# An antibody Fv against a bacterial DUF2442 domain-containing protein

The binder covers a largely helical patch of this DUF2442 protein, where exposed prolines and a tryptophan lie beside charged and polar side chains, flanked by acidic loops.

Target sequence: MNQTAKKIEELSIVSLTVDEDSLTATISDGRRVSIPVAWFPRLESATLDQLKHFEISPSGYGIHWPDVDEDISIKAFINP

Starting binder: VH: QVQLVQSGAEVKKPGSSVKVSCKASGYTSTAFAIHWVRQAPGQGLEWMGWIIIGYDKTQYNEKFKGRVTITADKSTSTAYMELSSLRSEDTAVYYCARVKPPFQYWGQGTTVTVSS VL: DIQMTQSPSSLSASVGDRVTITCKASQNILTNLAWYQQKPGKAPKSLISSASLLQSGVPSRFSGSGSGTDFTLTISSLQPEDFATYFCQQLWDSPYTFGQGTKVEIK

The predicted pose of the binder on its target:
Amino acid sequence: MNQTAKKIEELSIVSLTVDEDSLTATISDGRRVSIPVAWFPRLESATLDQLKHFEISPSGYGIHWPDVDEDISIKAFINP
Amino acid sequence: QVQLVQSGAEVKKPGSSVKVSCKASGYTSTAFAIHWVRQAPGQGLEWMGWIIIGYDKTQYNEKFKGRVTITADKSTSTAYMELSSLRSEDTAVYYCARVKPPFQYWGQGTTVTVSS
Amino acid sequence: DIQMTQSPSSLSASVGDRVTITCKASQNILTNLAWYQQKPGKAPKSLISSASLLQSGVPSRFSGSGSGTDFTLTISSLQPEDFATYFCQQLWDSPYTFGQGTKVEIK
């Protein structure tokens, strides 16, 4: 039996913290993972208020920023 | 205070290459994007590409694909733009910029003249 | 590529005039638009981000509006230092194209 890490489908984004330079996700397995805002050009050019205006999907699989129509999945944090 | 300082003016022959530097100072973040934009005499602004300093991730305007290489040195917070196979129409002022609300910073510009 | 079309290409105005410059995108870019001012021999200066956010240190006589495809830069009362060329830039999709510019000249 394979005892490696859990599959991405079993993990979810619990919360997100945003600042001008970083997106920091708390994952359901307890990890906190930061990725740069600069990876996503629409987010890099967005105001801080627009960056803070996000919606985590009910399953915790994705994050949506309605002001700039950007979507990021949990894969960006775990398997970039 | 954030500053972008570029290397000095260059005069080049057709077919050669030029490499322009852009040193960033005053930043506290470990990763940020630097854009490269050029302006031919009497013309508008043309986006060439960008790089994320810290991650060496780039994106290029397809118009320049194959001729432009954008690199960075994280230890000196310096981005570089190299344009090869120069032509007379590459004569322009080359700018680096950080485009990040509510602050945006531009380098002073580097004049590159391509003449035979 | 997203085309950015500015109108007018140039205009003449007097100190104190209200000046309006428009920028039209060839597709919906929401509010992902910036405005720049450029004087001869100088680097561009950022004025507006995200269609309407005034940049730090920019006088309040400058304002931006619009979303989707139609955007406007307004100077409510033109000052002598505002005679310059103005550019819009879309930041929606690569390549991040600029408008062709609008030159604002003395009457």

All structures and binding outcomes here are predicted rather than measured. Numbering runs sequentially along each chain. Binder residues are marked heavy or light, and all others belong to the target. Each mutant is built on and compared with the template, the best design so far.

## Heavy S29E/light L30D

Is this mutant predicted to weaken or strengthen association with the target?

Result: It weakens it. In the template, heavy Ser29 in CDR-H1 rests against Asp21, and light Leu30 in CDR-L1 against Val68. The mutant cannot be placed reliably. Both swaps bring negative charge toward acidic loops, so repulsion is plausible, though neither is tested alone.

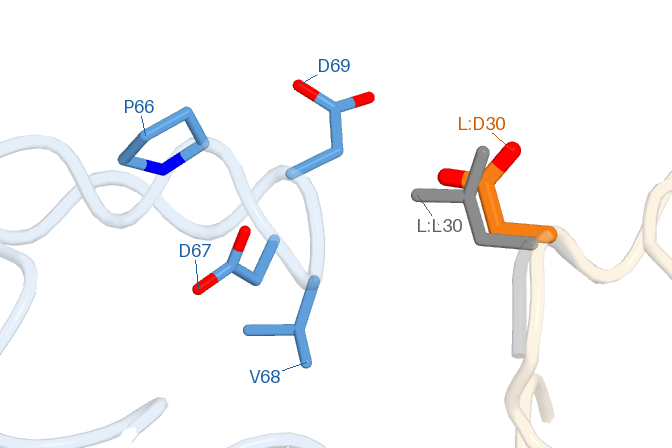
Light L30D is overlaid on the template's pose near Asp67, Val68 and Asp69, with the old side chain gray, the new one orange and target residues blue. Only one of the repeated predictions is pictured each time, with dashes for its possible hydrogen bonds; a bond that most other predictions lack is treated as absent in the text.

## Heavy K100H/light W92R

Is this mutant predicted to bind more strongly?

Result: No, it appears to bind more weakly. In the template, heavy Lys100 in CDR-H3 pairs with Glu44 and hydrogen-bonds to the Glu20 backbone, while light Trp92 in CDR-L3 covers Arg42 and Val68. The new pose is uncertain. Losing the lysine's charge or placing arginine beside Arg42 could be responsible.

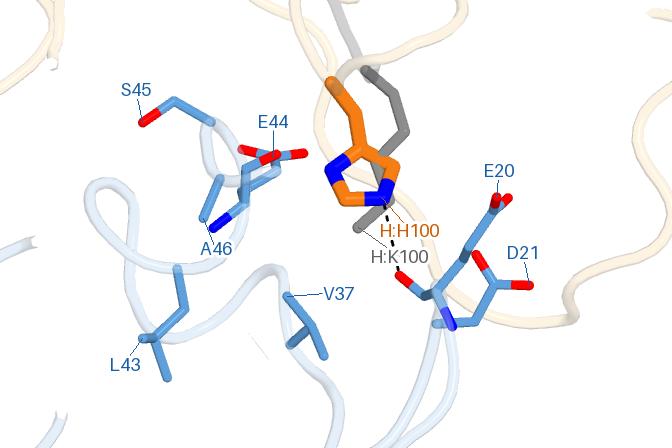
Heavy K100H is shown with Glu20, Asp21 and Glu44.

## Light N32Q/L91G

Is predicted binding enhanced by these swaps?

Result: Yes, enhanced, and both carry forward. Light Asn32 in CDR-L1 only grazes the target, whereas the longer glutamine hydrogen-bonds to Ser45 and the Arg42 backbone and touches Val68. Light Gly91 trades leucine's packing against Ser45 for a backbone hydrogen bond. Light Trp92 loses its Arg42 hydrogen bond and Val68 contact. Glycine may make room for glutamine, but their contributions cannot be separated.

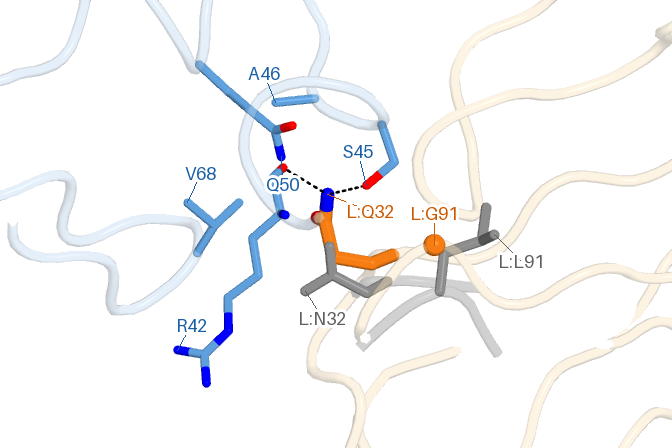
Light N32Q/L91G is shown with Arg42, Ser45 and Val68.

## Light S94R

Is this mutant expected to bind worse than the template?

Result: No, it is far better and becomes the template. Light Ser94 in CDR-L3 has no stable contact. Arginine reaches the Ala38 backbone with a hydrogen bond, lies against Pro41 and forms a salt bridge with Glu44. Light Tyr96 also gains a hydrogen bond to the Pro41 backbone. The long side chain probably fills unused space.

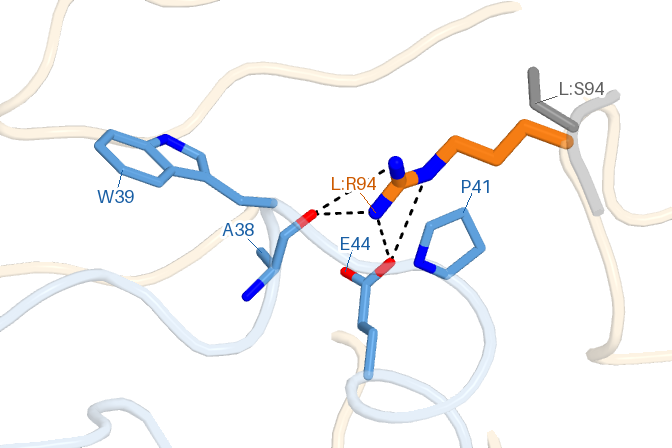
Light S94R is shown with Ala38, Pro41 and Glu44.

## Light S50L

Would this swap be a predicted gain or loss for binding?

Result: A loss. Light Ser50 in CDR-L2 hydrogen-bonds to Gln50. Leucine instead presses against Gln50 and Thr47, and light Leu53 loses its Thr47 contact. Hydrophobic bulk seems poorly suited to this polar spot.

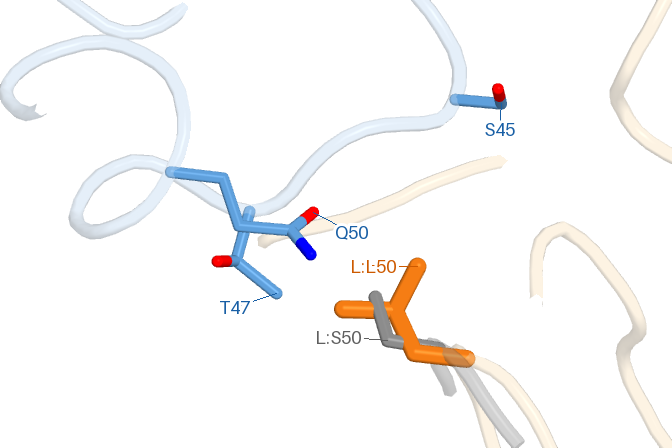
Light S50L is shown with Thr47 and Gln50.

## Heavy I52V/light G91Q

Does this pair give the target a stronger predicted partner?

Result: No, an equivalent one, so the template stays. Shortening heavy Ile52 in CDR-H2 keeps the Pro36 contact but gives up Ala38. Light Gln91 retains the backbone bond to Ser45 and adds packing there, while light Ser50 loses its bond to Gln50. Gains and losses may cancel.

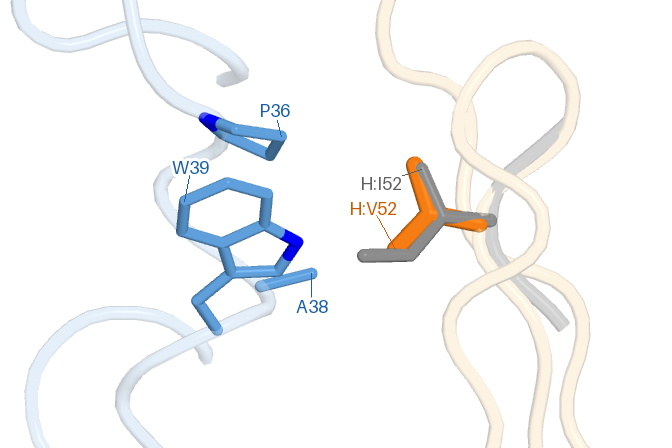
Heavy I52V is shown with Pro36, Ala38 and Trp39.

## Heavy K100F

Does this swap weaken or strengthen the modelled association?

Result: It weakens it greatly, leaving no dependable pose. Heavy Lys100 only brushes Glu20 in this template, so its contacts do not explain so large a loss. Its positive charge may matter near Glu20 and Glu44, or a ring may fit badly. Either would agree with the earlier histidine mutant.

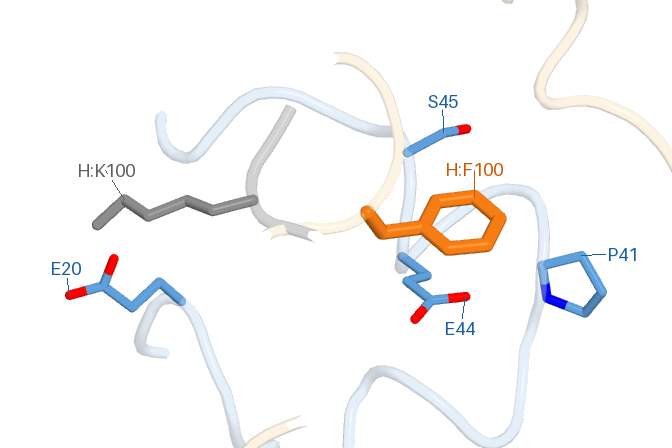
Heavy K100F is overlaid on the template's pose near Glu20 and Glu44.

## Heavy R98K

Is this mutant predicted to bind more strongly?

Result: Yes, it appears to, and the swap is kept. Both arginine and lysine at this CDR-H3 position form a salt bridge with Asp21. Heavy Ala31 gains contacts with Asp21 and Pro36, while light Tyr96 stops packing against Glu44. The smaller cation may let CDR-H1 settle closer.

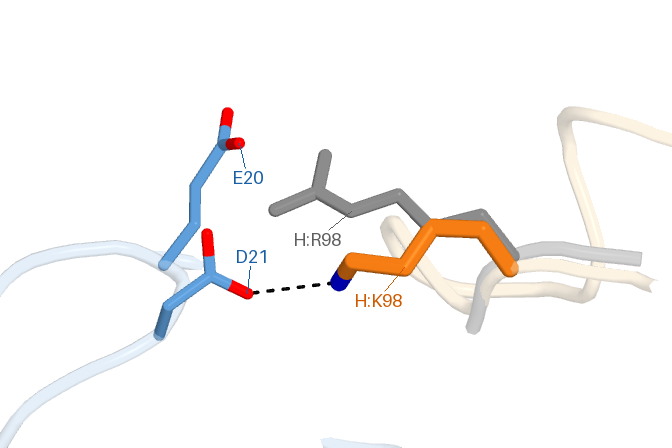
Heavy R98K is shown with Glu20 and Asp21.

## Heavy V99I

Is computed binding enhanced by this swap?

Result: No, it is essentially unaltered, and valine stays. Both side chains lie against Glu44 from CDR-H3, and the extra carbon finds no new partner.

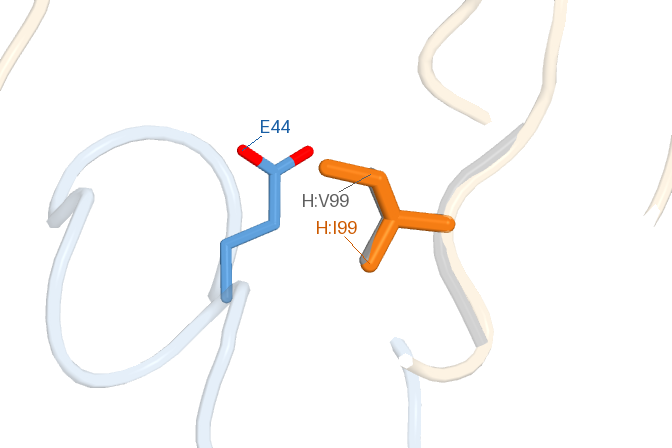
Heavy V99I is shown with Glu44.

## Light R94W

Is this mutant predicted to bind worse than the template?

Result: No, it is equivalent, and arginine stays. Tryptophan gives up the Glu44 salt bridge and Ala38 hydrogen bond but covers Pro41 and Glu44. Light Tyr96 exchanges its bond to Glu44 for one to the Ser45 backbone. Filling this space may matter more than charge.

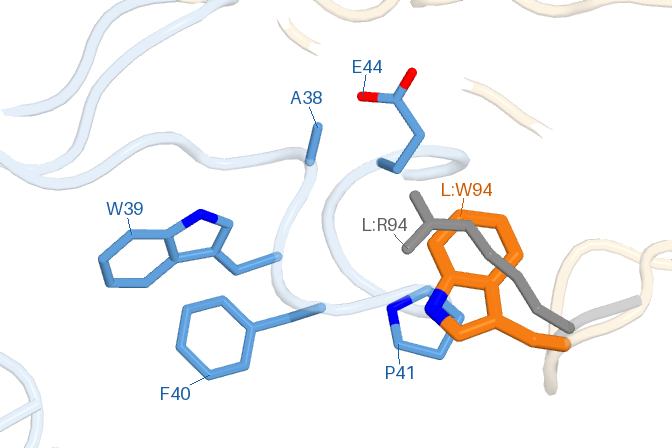
Light R94W is shown with Ala38, Pro41 and Glu44.

## Light G91L/W92H

Would these swaps be a gain or a loss for modelled binding?

Result: A loss. Light Leu91 keeps the backbone bond to Ser45 and adds packing, and light His92 touches Arg42 as tryptophan does. Light Ser50 loses its Gln50 bond. Crowding by leucine or histidine's smaller ring could contribute, but the contacts do not settle which.

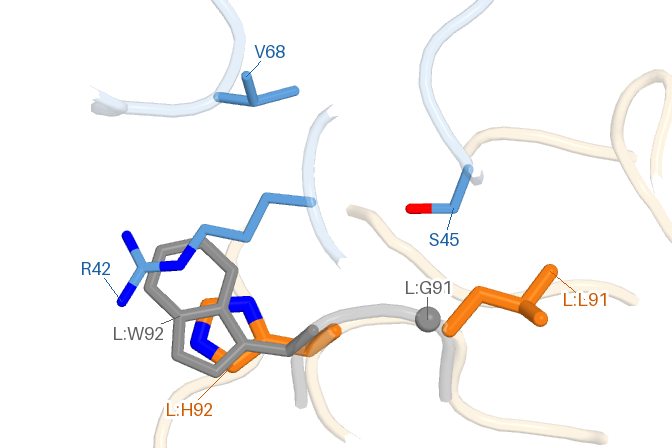
Light G91L/W92H is shown with Arg42, Ser45 and Val68.

## Heavy S29H

Is this swap expected to give the target a stronger partner?

Result: No, an equivalent one, so serine stays. Histidine reproduces serine's hydrogen bond and packing with Asp21, while heavy Ala31 loses touch with that residue. Extra size seems to add nothing.

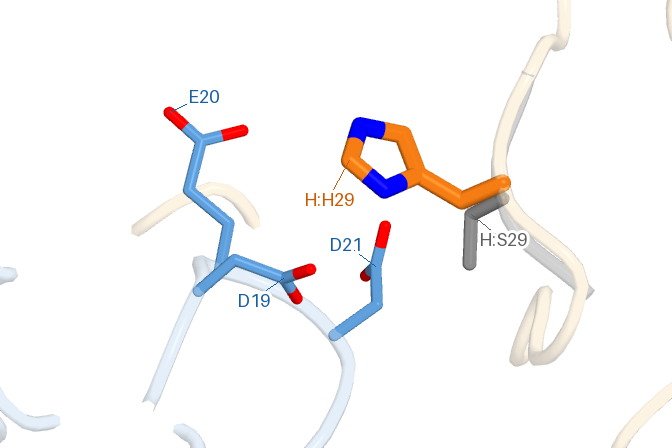
Heavy S29H is shown with Asp19, Glu20 and Asp21.

## Heavy V99F/P101L

Do these swaps weaken or strengthen the predicted association?

Result: They weaken it. Heavy Phe99 touches Ser45 as well as Glu44. Heavy Leu101 meets Ala46, Thr47 and Leu48, where proline meets Ser45 and Ala46. The broader contact does not explain the loss. Added bulk or removal of the rigid proline may disturb CDR-H3.

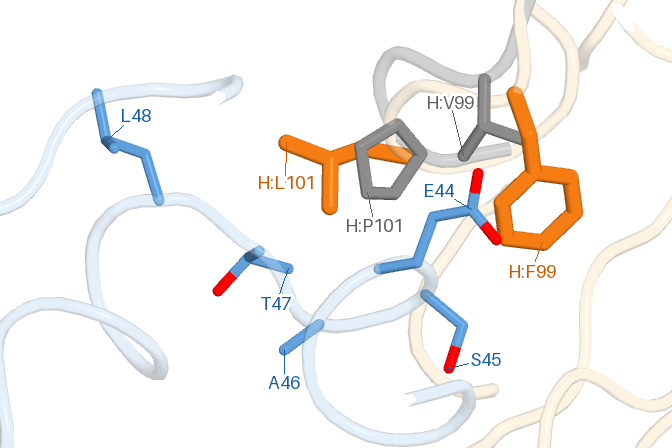
Heavy V99F/P101L is shown with Glu44 through Leu48.

## Heavy S29N/light S50G

Is this mutant predicted to bind more strongly?

Result: No, it appears comparable, and the template stays. Heavy Asn29 lets go of Asp21, and light Gly50 loses the Gln50 bond, merely skimming Thr47. Light Thr31 now hydrogen-bonds to Gln50, which may compensate.

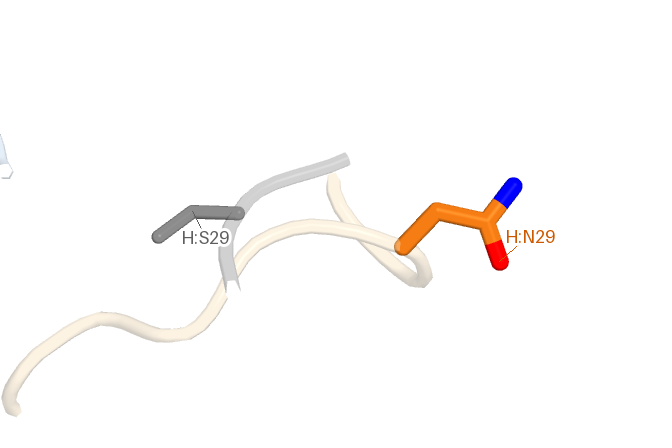
Heavy S29N is shown with the template overlaid on the new pose and no target residue near enough to draw.

## Heavy P101V/light G91S

Is predicted binding enhanced by this pair?

Result: No, diminished. Heavy Val101 keeps proline's contacts and adds Thr47, and light Ser91 adds side-chain hydrogen bonding to Ser45. However, light Ser50 loses its bond to Gln50, and light Tyr96 its bond to the Pro41 backbone. Either swap might shift the neighbouring loops.

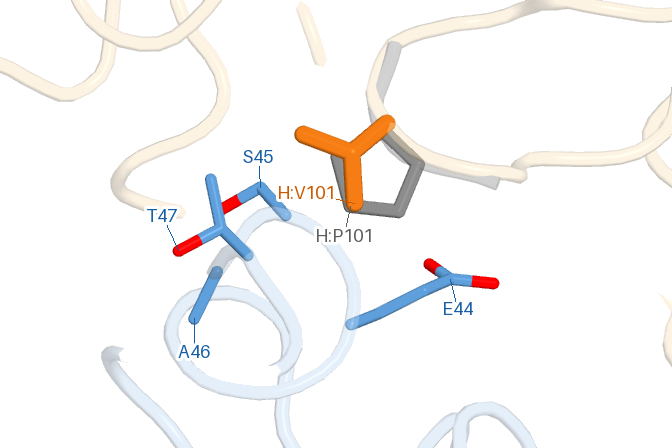
Heavy P101V is shown with Ser45, Ala46 and Thr47.

## Heavy R98K with light N32Q/L91G/S94R

This combination is the best overall, with a confidently modelled interface and far better predicted binding than the start.

Final binder: VH: QVQLVQSGAEVKKPGSSVKVSCKASGYTSTAFAIHWVRQAPGQGLEWMGWIIIGYDKTQYNEKFKGRVTITADKSTSTAYMELSSLRSEDTAVYYCAKVKPPFQYWGQGTTVTVSS VL: DIQMTQSPSSLSASVGDRVTITCKASQNILTQLAWYQQKPGKAPKSLISSASLLQSGVPSRFSGSGSGTDFTLTISSLQPEDFATYFCQQGWDRPYTFGQGTKVEIK

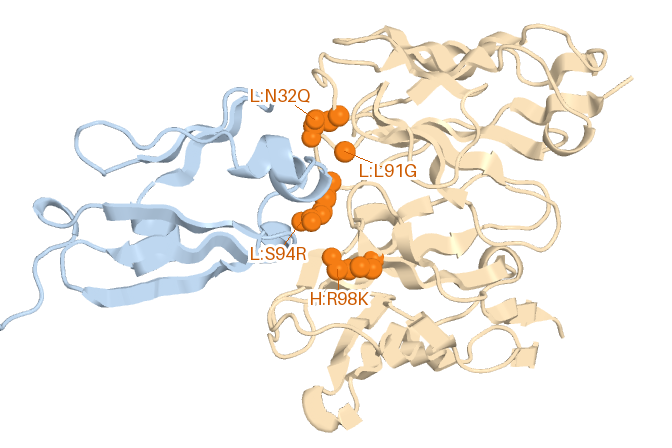
The final complex shows the target in pale blue and the binder in pale orange, with changed side chains as orange spheres.

## What this target wants

The predictions favor a large side chain at light 94, either arginine or tryptophan, reaching Pro41 and Glu44. They also favor positive charge facing the acidic loop: lysine over arginine at heavy 98 beside Asp21, and lysine at heavy 100 beside Glu20. Light Gln32 and light Gly91, favored as a pair, supply hydrogen bonds around Arg42 and Ser45. Heavy Trp50, heavy Ile52 and heavy Tyr55 cover the nonpolar patch of Pro36, Ala38 and Trp39.

Histidine at heavy 29 and isoleucine at heavy 99 are tolerated without predicted benefit. The predictions disfavor phenylalanine at heavy 100 and leucine at light 50. On the weaker evidence of paired swaps, they also favor keeping heavy Pro101 and light Trp92, and avoiding acidic side chains opposite the target's acidic loops.